# Tuning a minibinder against a Streptomyces anti-sigma factor antagonist

The starting design was a helical, 91-residue minibinder that laid its third and fourth helices against an anti-sigma factor antagonist from an unclassified Streptomyces. All structures and changes in binding described here were computed, and none was confirmed by measurement.

Target sequence: MTSRPSAPKRLTTASRLIGQVTVLALTGAIDHDSVGHFAQGLAAIQGPAPKRIVVDFTQVTFMDSTGINVLVSTYRALQGSDGWIRVAGAAEGVLRVIQIVGVDTVIPCYSALEQALEA

Starting binder: SDEAVKEILEALREAKEKGESLEELYDRLMEIVEKYFPKEGKGRIPLSESDRELLKSIAIRDLNYLLNHDAKPEDIEQIAEFLKFFVQLRV

Predicted starting complex, target first:
Amino acid sequence: MTSRPSAPKRLTTASRLIGQVTVLALTGAIDHDSVGHFAQGLAAIQGPAPKRIVVDFTQVTFMDSTGINVLVSTYRALQGSDGWIRVAGAAEGVLRVIQIVGVDTVIPCYSALEQALEA
Amino acid sequence: SDEAVKEILEALREAKEKGESLEELYDRLMEIVEKYFPKEGKGRIPLSESDRELLKSIAIRDLNYLLNHDAKPEDIEQIAEFLKFFVQLRV
């Protein structure tokens, strides 16, 4: 039995803990083919509540509706706790989509990671 | 609703069989969504022409994906939810 090498990923994720906040950094495009990696990155965030998550969009080049749905699902999963999810560094086009669909009313968006961490 | 999901699924199947353009399919899906989720008054923010084109381009990319893959019920629900935002935010 041999495993095949993974296909090149269109989206990569890396997480790190800064104080009590987990920063999930995304690199690449979020679409139907890659959104599973985004969801996996969020699901891999472990530890007792409350979960405090900043999703770093600085290196995200594109996001379609699948990424929006992952953000909303994560927000809903954190309701009832003192946890939260925030977005940092989304480029103009991606941020505009978040704003148009109204997700920014429940998931605060900040222009820089530092702002999302200090809020 | 279940009914909107069924109509959207049927529209996708018909588009695949007939070779309907993505723009024609998009227009049909918008009509279905408006039928089940009519505008709820004034939109939260004004939408420019470029905003509408951006949302349409995203929707068309989603539809192209669904036509070229076996769409699952959850995929249909995702596109319906996205289009619902677009319909409900129009001014």
């Amino acid at each position: 039995m041999t495993s095949r090498p993974s296909a090149p990923k269109r989206l990569t994720t890396a997480s790190r803990l800064i104080g009590q906040v987990t920063v999930l950094a995304l690199t690449g495009a979020i679409d139907h083919d890659s959104v599973g990696h985004f969801a996996q990155g969020l699901a891999a965030i472990q530890g007792p509540a409350p979960k405090r998550i900043v999703v770093d969009f600085t290196q995200v080049t594109f996001m379609d509706s699948t990424g929006i749905n992952v953000l909303v699902s994560t927000y809903r999963a954190l309701q009832g706790s003192d946890g939260w999810i925030r977005v940092a560094g989304a480029a103009e086009g991606v941020l505009r989509v978040i704003q148009i669909v109204g997700v920014d009313t429940v998931i605060p968006c900040y222009s820089a990671l530092e702002q999302a961490l200090e809020a | 609703s279940d009914e909107a999901v069924k109509e959207i699924l049927e529209a996708l199947r018909e588009a695949k069989e007939k070779g309907e353009s993505l723009e024609e399919l998009y227009d049909r899906l918008m009509e279905i969504v408006e039928k089940y989720f009519p505008k709820e008054g004034k939109g939260r923010i004004p939408l420019s022409e470029s905003d509408r084109e951006l949302l349409k381009s995203i929707a068309i990319r989603d539809l192209n994906y669904l036509l070229n893959h076996d769409a699952k019920p959850e995929d249909i629900e995702q596109i319906a939810e996205f289009l619902k935002f677009f319909v409900q935010l129009r001014v």

The binder's I45, L47, L54, L55, I58, F82, F85 and L89 covered a hydrophobic helical patch formed by target V97, I100 and V101. At its rim, binder R44 and D51 made salt bridges to target D104 and R96, respectively. Binder D62, Y65 and Q78 faced a more polar surface around target H32, D64, S65 and N69. Each design was built on the best so far, called the template, and all substitutions were in the binder.

## 1. Q78R

Q78, on helix 4, rested against target N69. Predicted binding after Q78R was about unchanged, so the template stayed. The arginine lay against target S65 and T66 instead, and binder I58 picked up target F62, apparently an even trade.

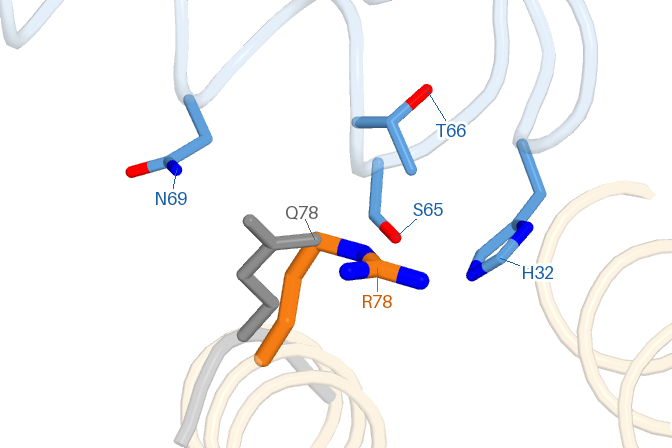
Q78R near target H32, S65, T66 and N69, with the old side chain gray, the new one orange and target residues blue. In every panel, a dashed line is a polar contact in that particular model; a bond that most other predictions lack is treated as absent in the text.

## 2. I45G

The binder's loop residue I45 touched target I100. Following I45G, the target was predicted to be bound worse than by the template. The glycine could not be placed reliably; removing the side chain probably uncovered I100 and loosened the loop.

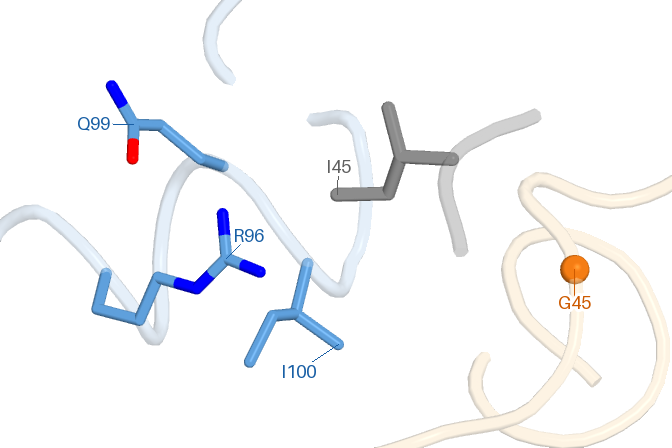
I45G, overlaid on the template's pose, near target R96, Q99 and I100.

## 3. F82V

F82, on helix 4, spanned target S65 and V101. Next to the template, the F82V variant was predicted to bind worse. No dependable arrangement emerged, but valine may be too short to fill the ring's space.

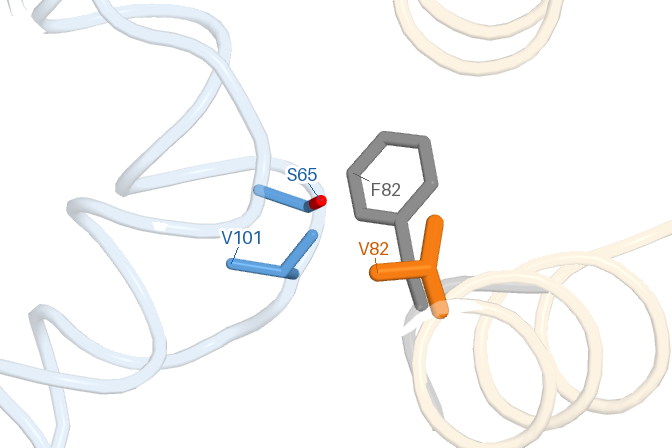
F82V beside target S65 and V101.

## 4. L89N

L89, in the binder's terminal loop, leaned on target I100 and V101. Per the model, L89N probably boosted affinity, and this design became the template. The asparagine hydrogen-bonded to the backbone of I100, suggesting that a polar partner suited this edge of the patch better than more hydrophobic cover.

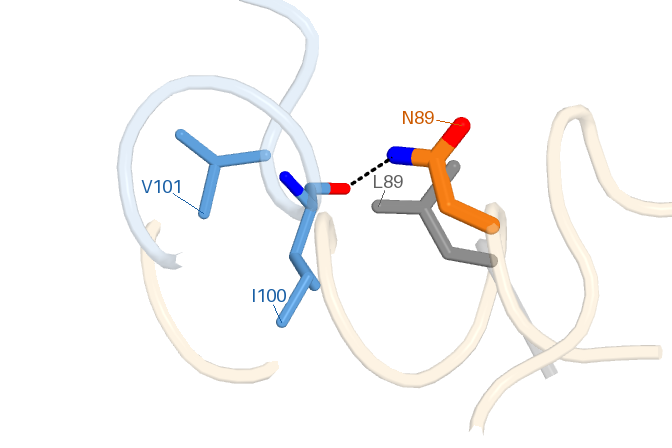
L89N beside target I100 and V101.

## 5. F82L

F82L put a leucine where the ring had met target S65 and V101. The resulting complex was predicted to be less stable, and the design was dropped. Its geometry was uncertain, but hydrophobicity alone seemed insufficient here.

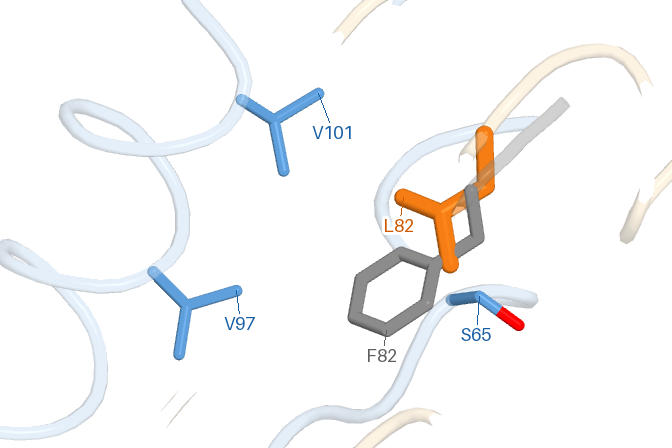
F82L near target S65, V97 and V101.

## 6. L47N, R61E, D62A and N89H

Binder L47 and N89 contacted target I100, while R61 touched target F62 and paired with target D31. Binder D62 touched target H32 and hydrogen-bonded to target S65. Following these substitutions, the binder was expected to bind far less tightly, and none was kept. The model found no convincing fit. Glutamate facing target D31 could be repulsive, though its share of the loss cannot be separated.

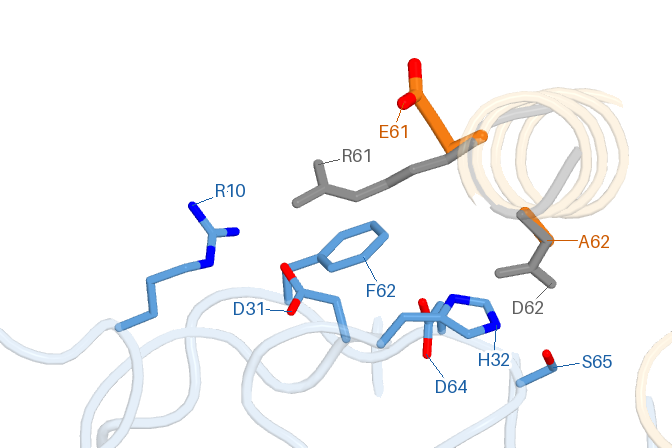
D62A and R61E, overlaid on the template's pose, near target D31, H32, F62, D64 and S65.

## 7. L54K, L55Q, Y65A and F85L

Binder L54, L55 and F85 together covered target R96, V97, I100 and V101, and Y65 lay on target H32. Predicted binding after these substitutions was greatly reduced, leaving the template in place. The new contacts were unresolved, but polar side chains over the hydrophobic patch were a plausible cause.

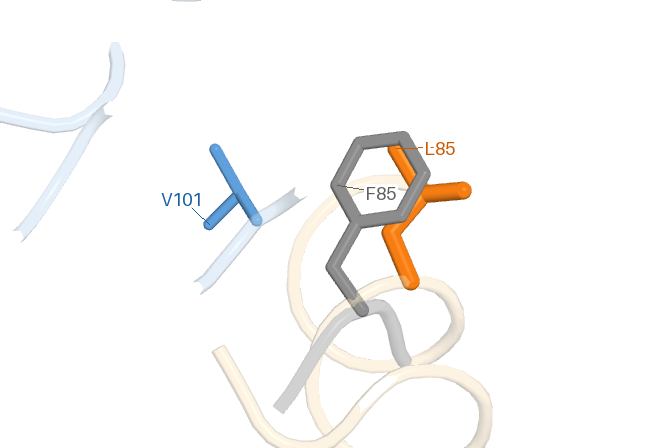
F85L, overlaid on the template's pose, beside target V101.

## 8. F85I

F85, on helix 4, touched target V101. Following F85I, the target was expected to be bound about as well as by the template, which was retained. Isoleucine still reached V101, although binder F82 lost that contact. The ring at position 85 appeared dispensable.

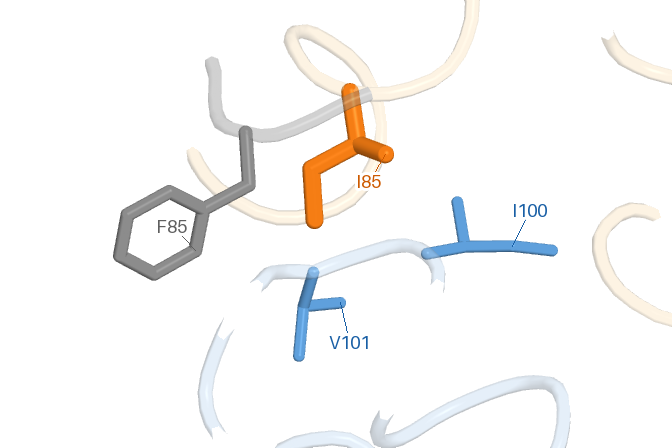
F85I beside target I100 and V101.

## 9. D62Y

Binder D62, on helix 3, sat among target H32, D64 and S65, hydrogen-bonding to the serine. Next to the template, the D62Y variant was predicted to bind far worse. Tyrosine had no reliable placement; its bulk may not fit this polar site, outweighing any relief from repulsion by D64.

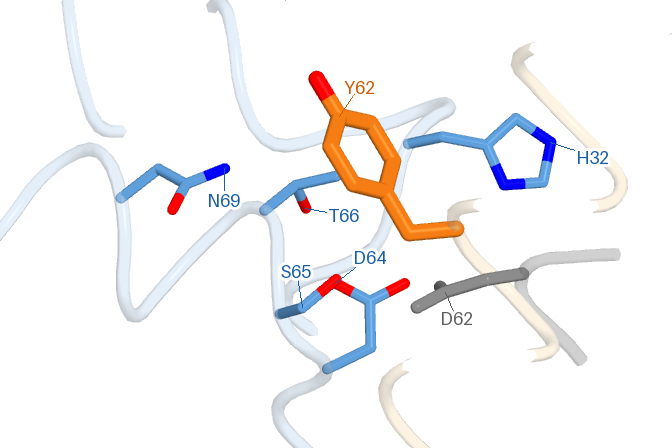
D62Y near target H32, D64, S65, T66 and N69.

## 10. F82Q

F82Q exchanged the ring against target S65 and V101 for a polar amide. Per the model, it probably lowered affinity, and it was set aside. Its contacts were uncertain, but together with valine and leucine it suggested a need for phenylalanine's broad, flat surface.

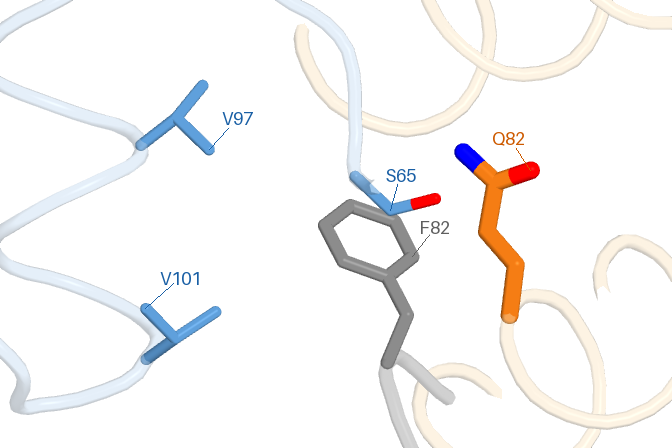
F82Q near target S65, V97 and V101.

## 11. I45F, L55A, D62N and F82K

Binder I45 and L55 touched target I100, D62 bonded to target S65, and F82 reached target S65 and V101. Following these substitutions, the modelled complex was far less stable, so the template stood. No trustworthy structure resulted. Lost packing and a charge beside V101 could both have contributed.

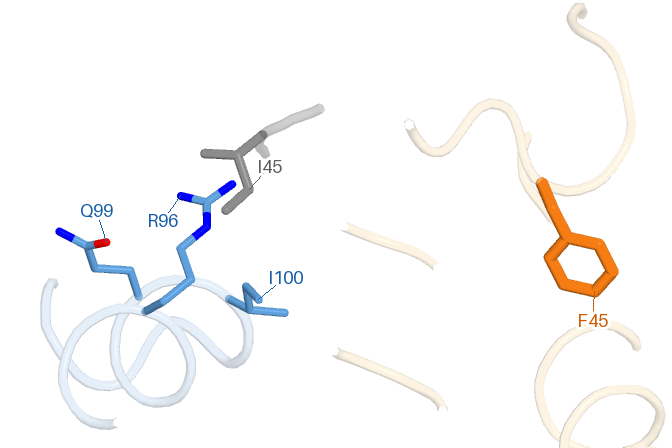
I45F, overlaid on the template's pose, near target R96, Q99 and I100.

## 12. D51L, L54Y, Y65M and F85W

Binder D51 paired with target R96, L54 touched target R96 and V97, and Y65 and F85 met target H32 and V101, respectively. With these substitutions, the binder was predicted to bind far less tightly and was discarded. It could not be seated with confidence, perhaps because larger rings crowded the patch just as the salt bridge was removed.

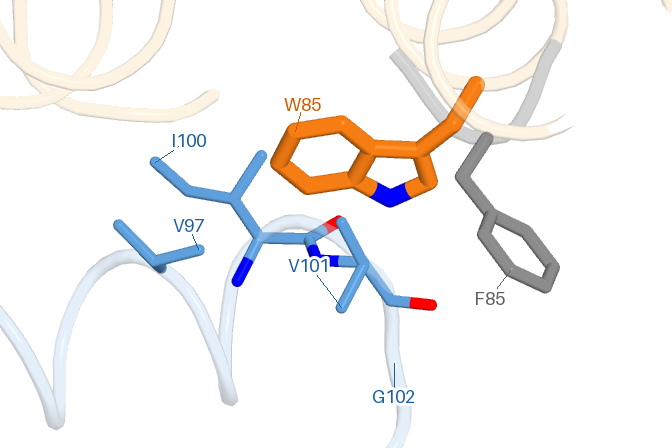
F85W, overlaid on the template's pose, near target V97, I100, V101 and G102.

## 13. R44M, L55M, Y65A and Q78K

Binder R44 engaged target D104, T105 and the Q99 backbone. L55 touched target I100, Y65 target H32, and Q78 target T66 and N69. Computed binding after these substitutions fell sharply, and the template stayed. The geometry was unclear; methionine cannot reproduce arginine's polar bonds, but that was only one possible cost.

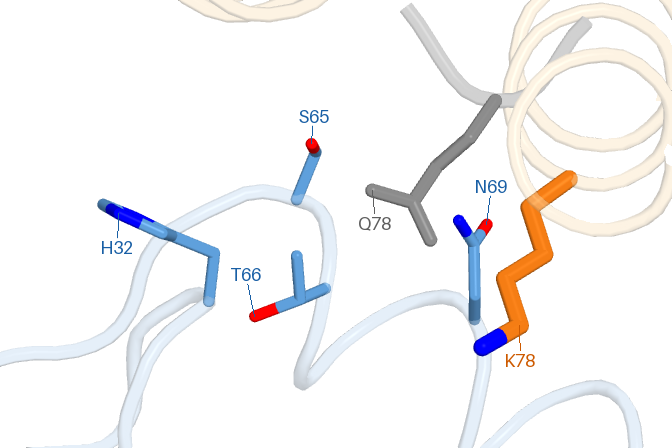
Q78K near target H32, S65, T66 and N69.

## 14. D51Y, I58L, Y65W and Q78V

Binder I58 nestled among target F62, D64 and V97, while D51, Y65 and Q78 contacted target R96, H32 and N69, respectively. Following these substitutions, the target was predicted to be bound far worse than by the template. No reliable contacts were available to explain this, though losing the R96 salt bridge may have mattered.

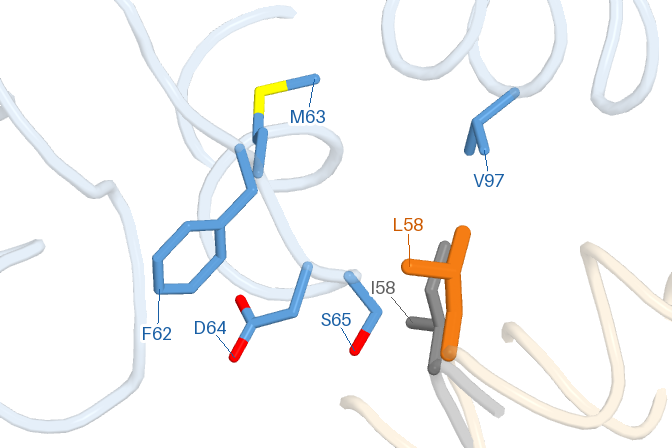
I58L near target F62, M63, D64, S65 and V97.

## 15. D62E

Binder D62 touched target H32 and hydrogen-bonded to target S65, close to the like charge of target D64. Next to the template, the D62E variant was predicted to bind far better, and it became the new template.

Glutamate hydrogen-bonded to target H32 and to both the side chain and backbone of S65. Binder L54, D75 and F82 also gained contacts with target G93, H32 and V97, respectively. The charge remained near D64, so the likely benefit was reach: an extra methylene let the carboxylate engage its partners more fully.

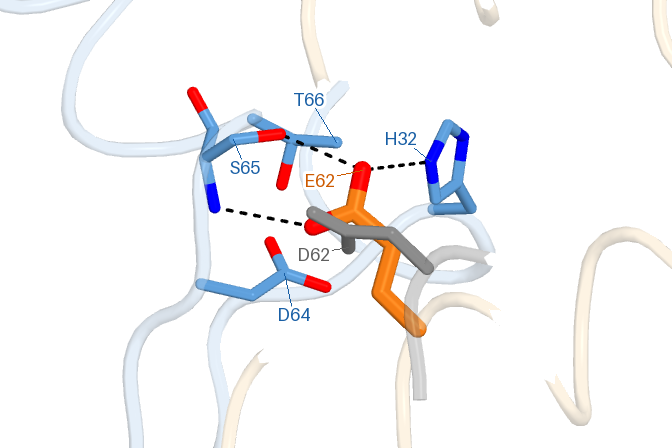
D62E near target H32, D64, S65 and T66.

## 16. D2E, V33A, Q78D and F85A

Binder D2 and V33, on helices 1 and 2, had no lasting target contact. Q78 now touched target S65, T66 and N69, hydrogen-bonding to the last, and F85 touched target V101. Following these substitutions, the complex was predicted to be more stable, and all were carried forward.

D78 and A85 preserved their predecessors' contacts. The backbone of binder I79 gained a hydrogen bond to target S65, while L55 reached target V97 and R44 target T105; binder D75 left target H32. Smaller side chains may have let helix 4 settle closer, but no single substitution can take the credit.

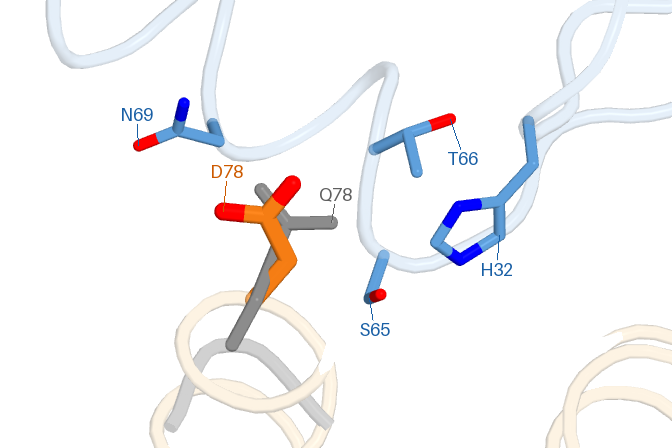
Q78D near target H32, S65, T66 and N69.

## 17. D51N, E62S, L66G and F82M

Binder D51 paired with target R96, E62 bonded to target H32 and S65, L66 only grazed target H32, and F82 covered target S65, V97 and V101. Following these substitutions, the binder was expected to bind far less tightly, and the template was kept. Its placement was uncertain. Serine probably lacked glutamate's reach and glycine may have weakened helix 3, among other possible costs.

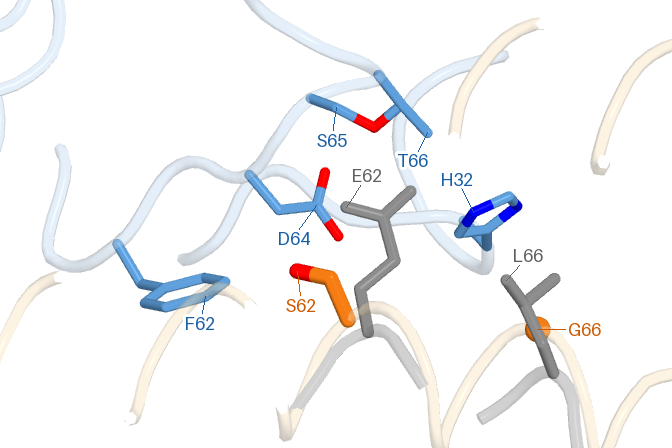
E62S and L66G, overlaid on the template's pose, near target H32, F62, D64, S65 and T66.

## The resulting binder

Design 16 was the best overall, carrying D2E, V33A, D62E, Q78D, F85A and L89N. It was predicted to bind far better than the start, with a confidently modelled interface.

Final sequence: SEEAVKEILEALREAKEKGESLEELYDRLMEIAEKYFPKEGKGRIPLSESDRELLKSIAIRELNYLLNHDAKPEDIEDIAEFLKAFVQNRV

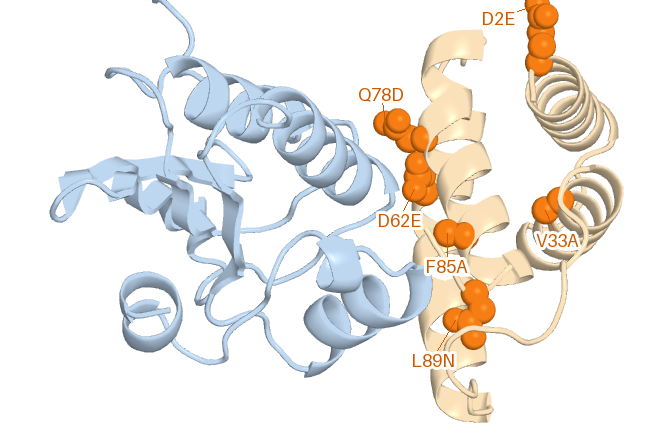
The final complex, with the target pale blue, the binder pale orange and side chains that differ from the start as orange spheres.

## What this target wants

The predictions favored hydrophobic cover over target V97, I100 and V101, supplied by binder I45, L47, L54, L55, I58 and F82. Of these, only I45 and F82 were tested alone. Position 85 did not need a ring. Asparagine was preferred to leucine at 89, although its hydrogen bond was not among the final contacts.

On the polar side, the clearest preference was glutamate at binder position 62, bridging target H32 and S65. Nearby, binder Y65 lay on target H32 and D33, and D78 hydrogen-bonded to target N69. Binder R44, D51 and R61 complemented the charges of target D104, R96 and D31; these seem worth keeping, though they were changed only in combinations.

The predictions argued against glycine at 45, tyrosine at 62, and valine, leucine or glutamine at 82. They also disfavored combinations that removed a salt bridge or put polar side chains over the middle of the hydrophobic patch.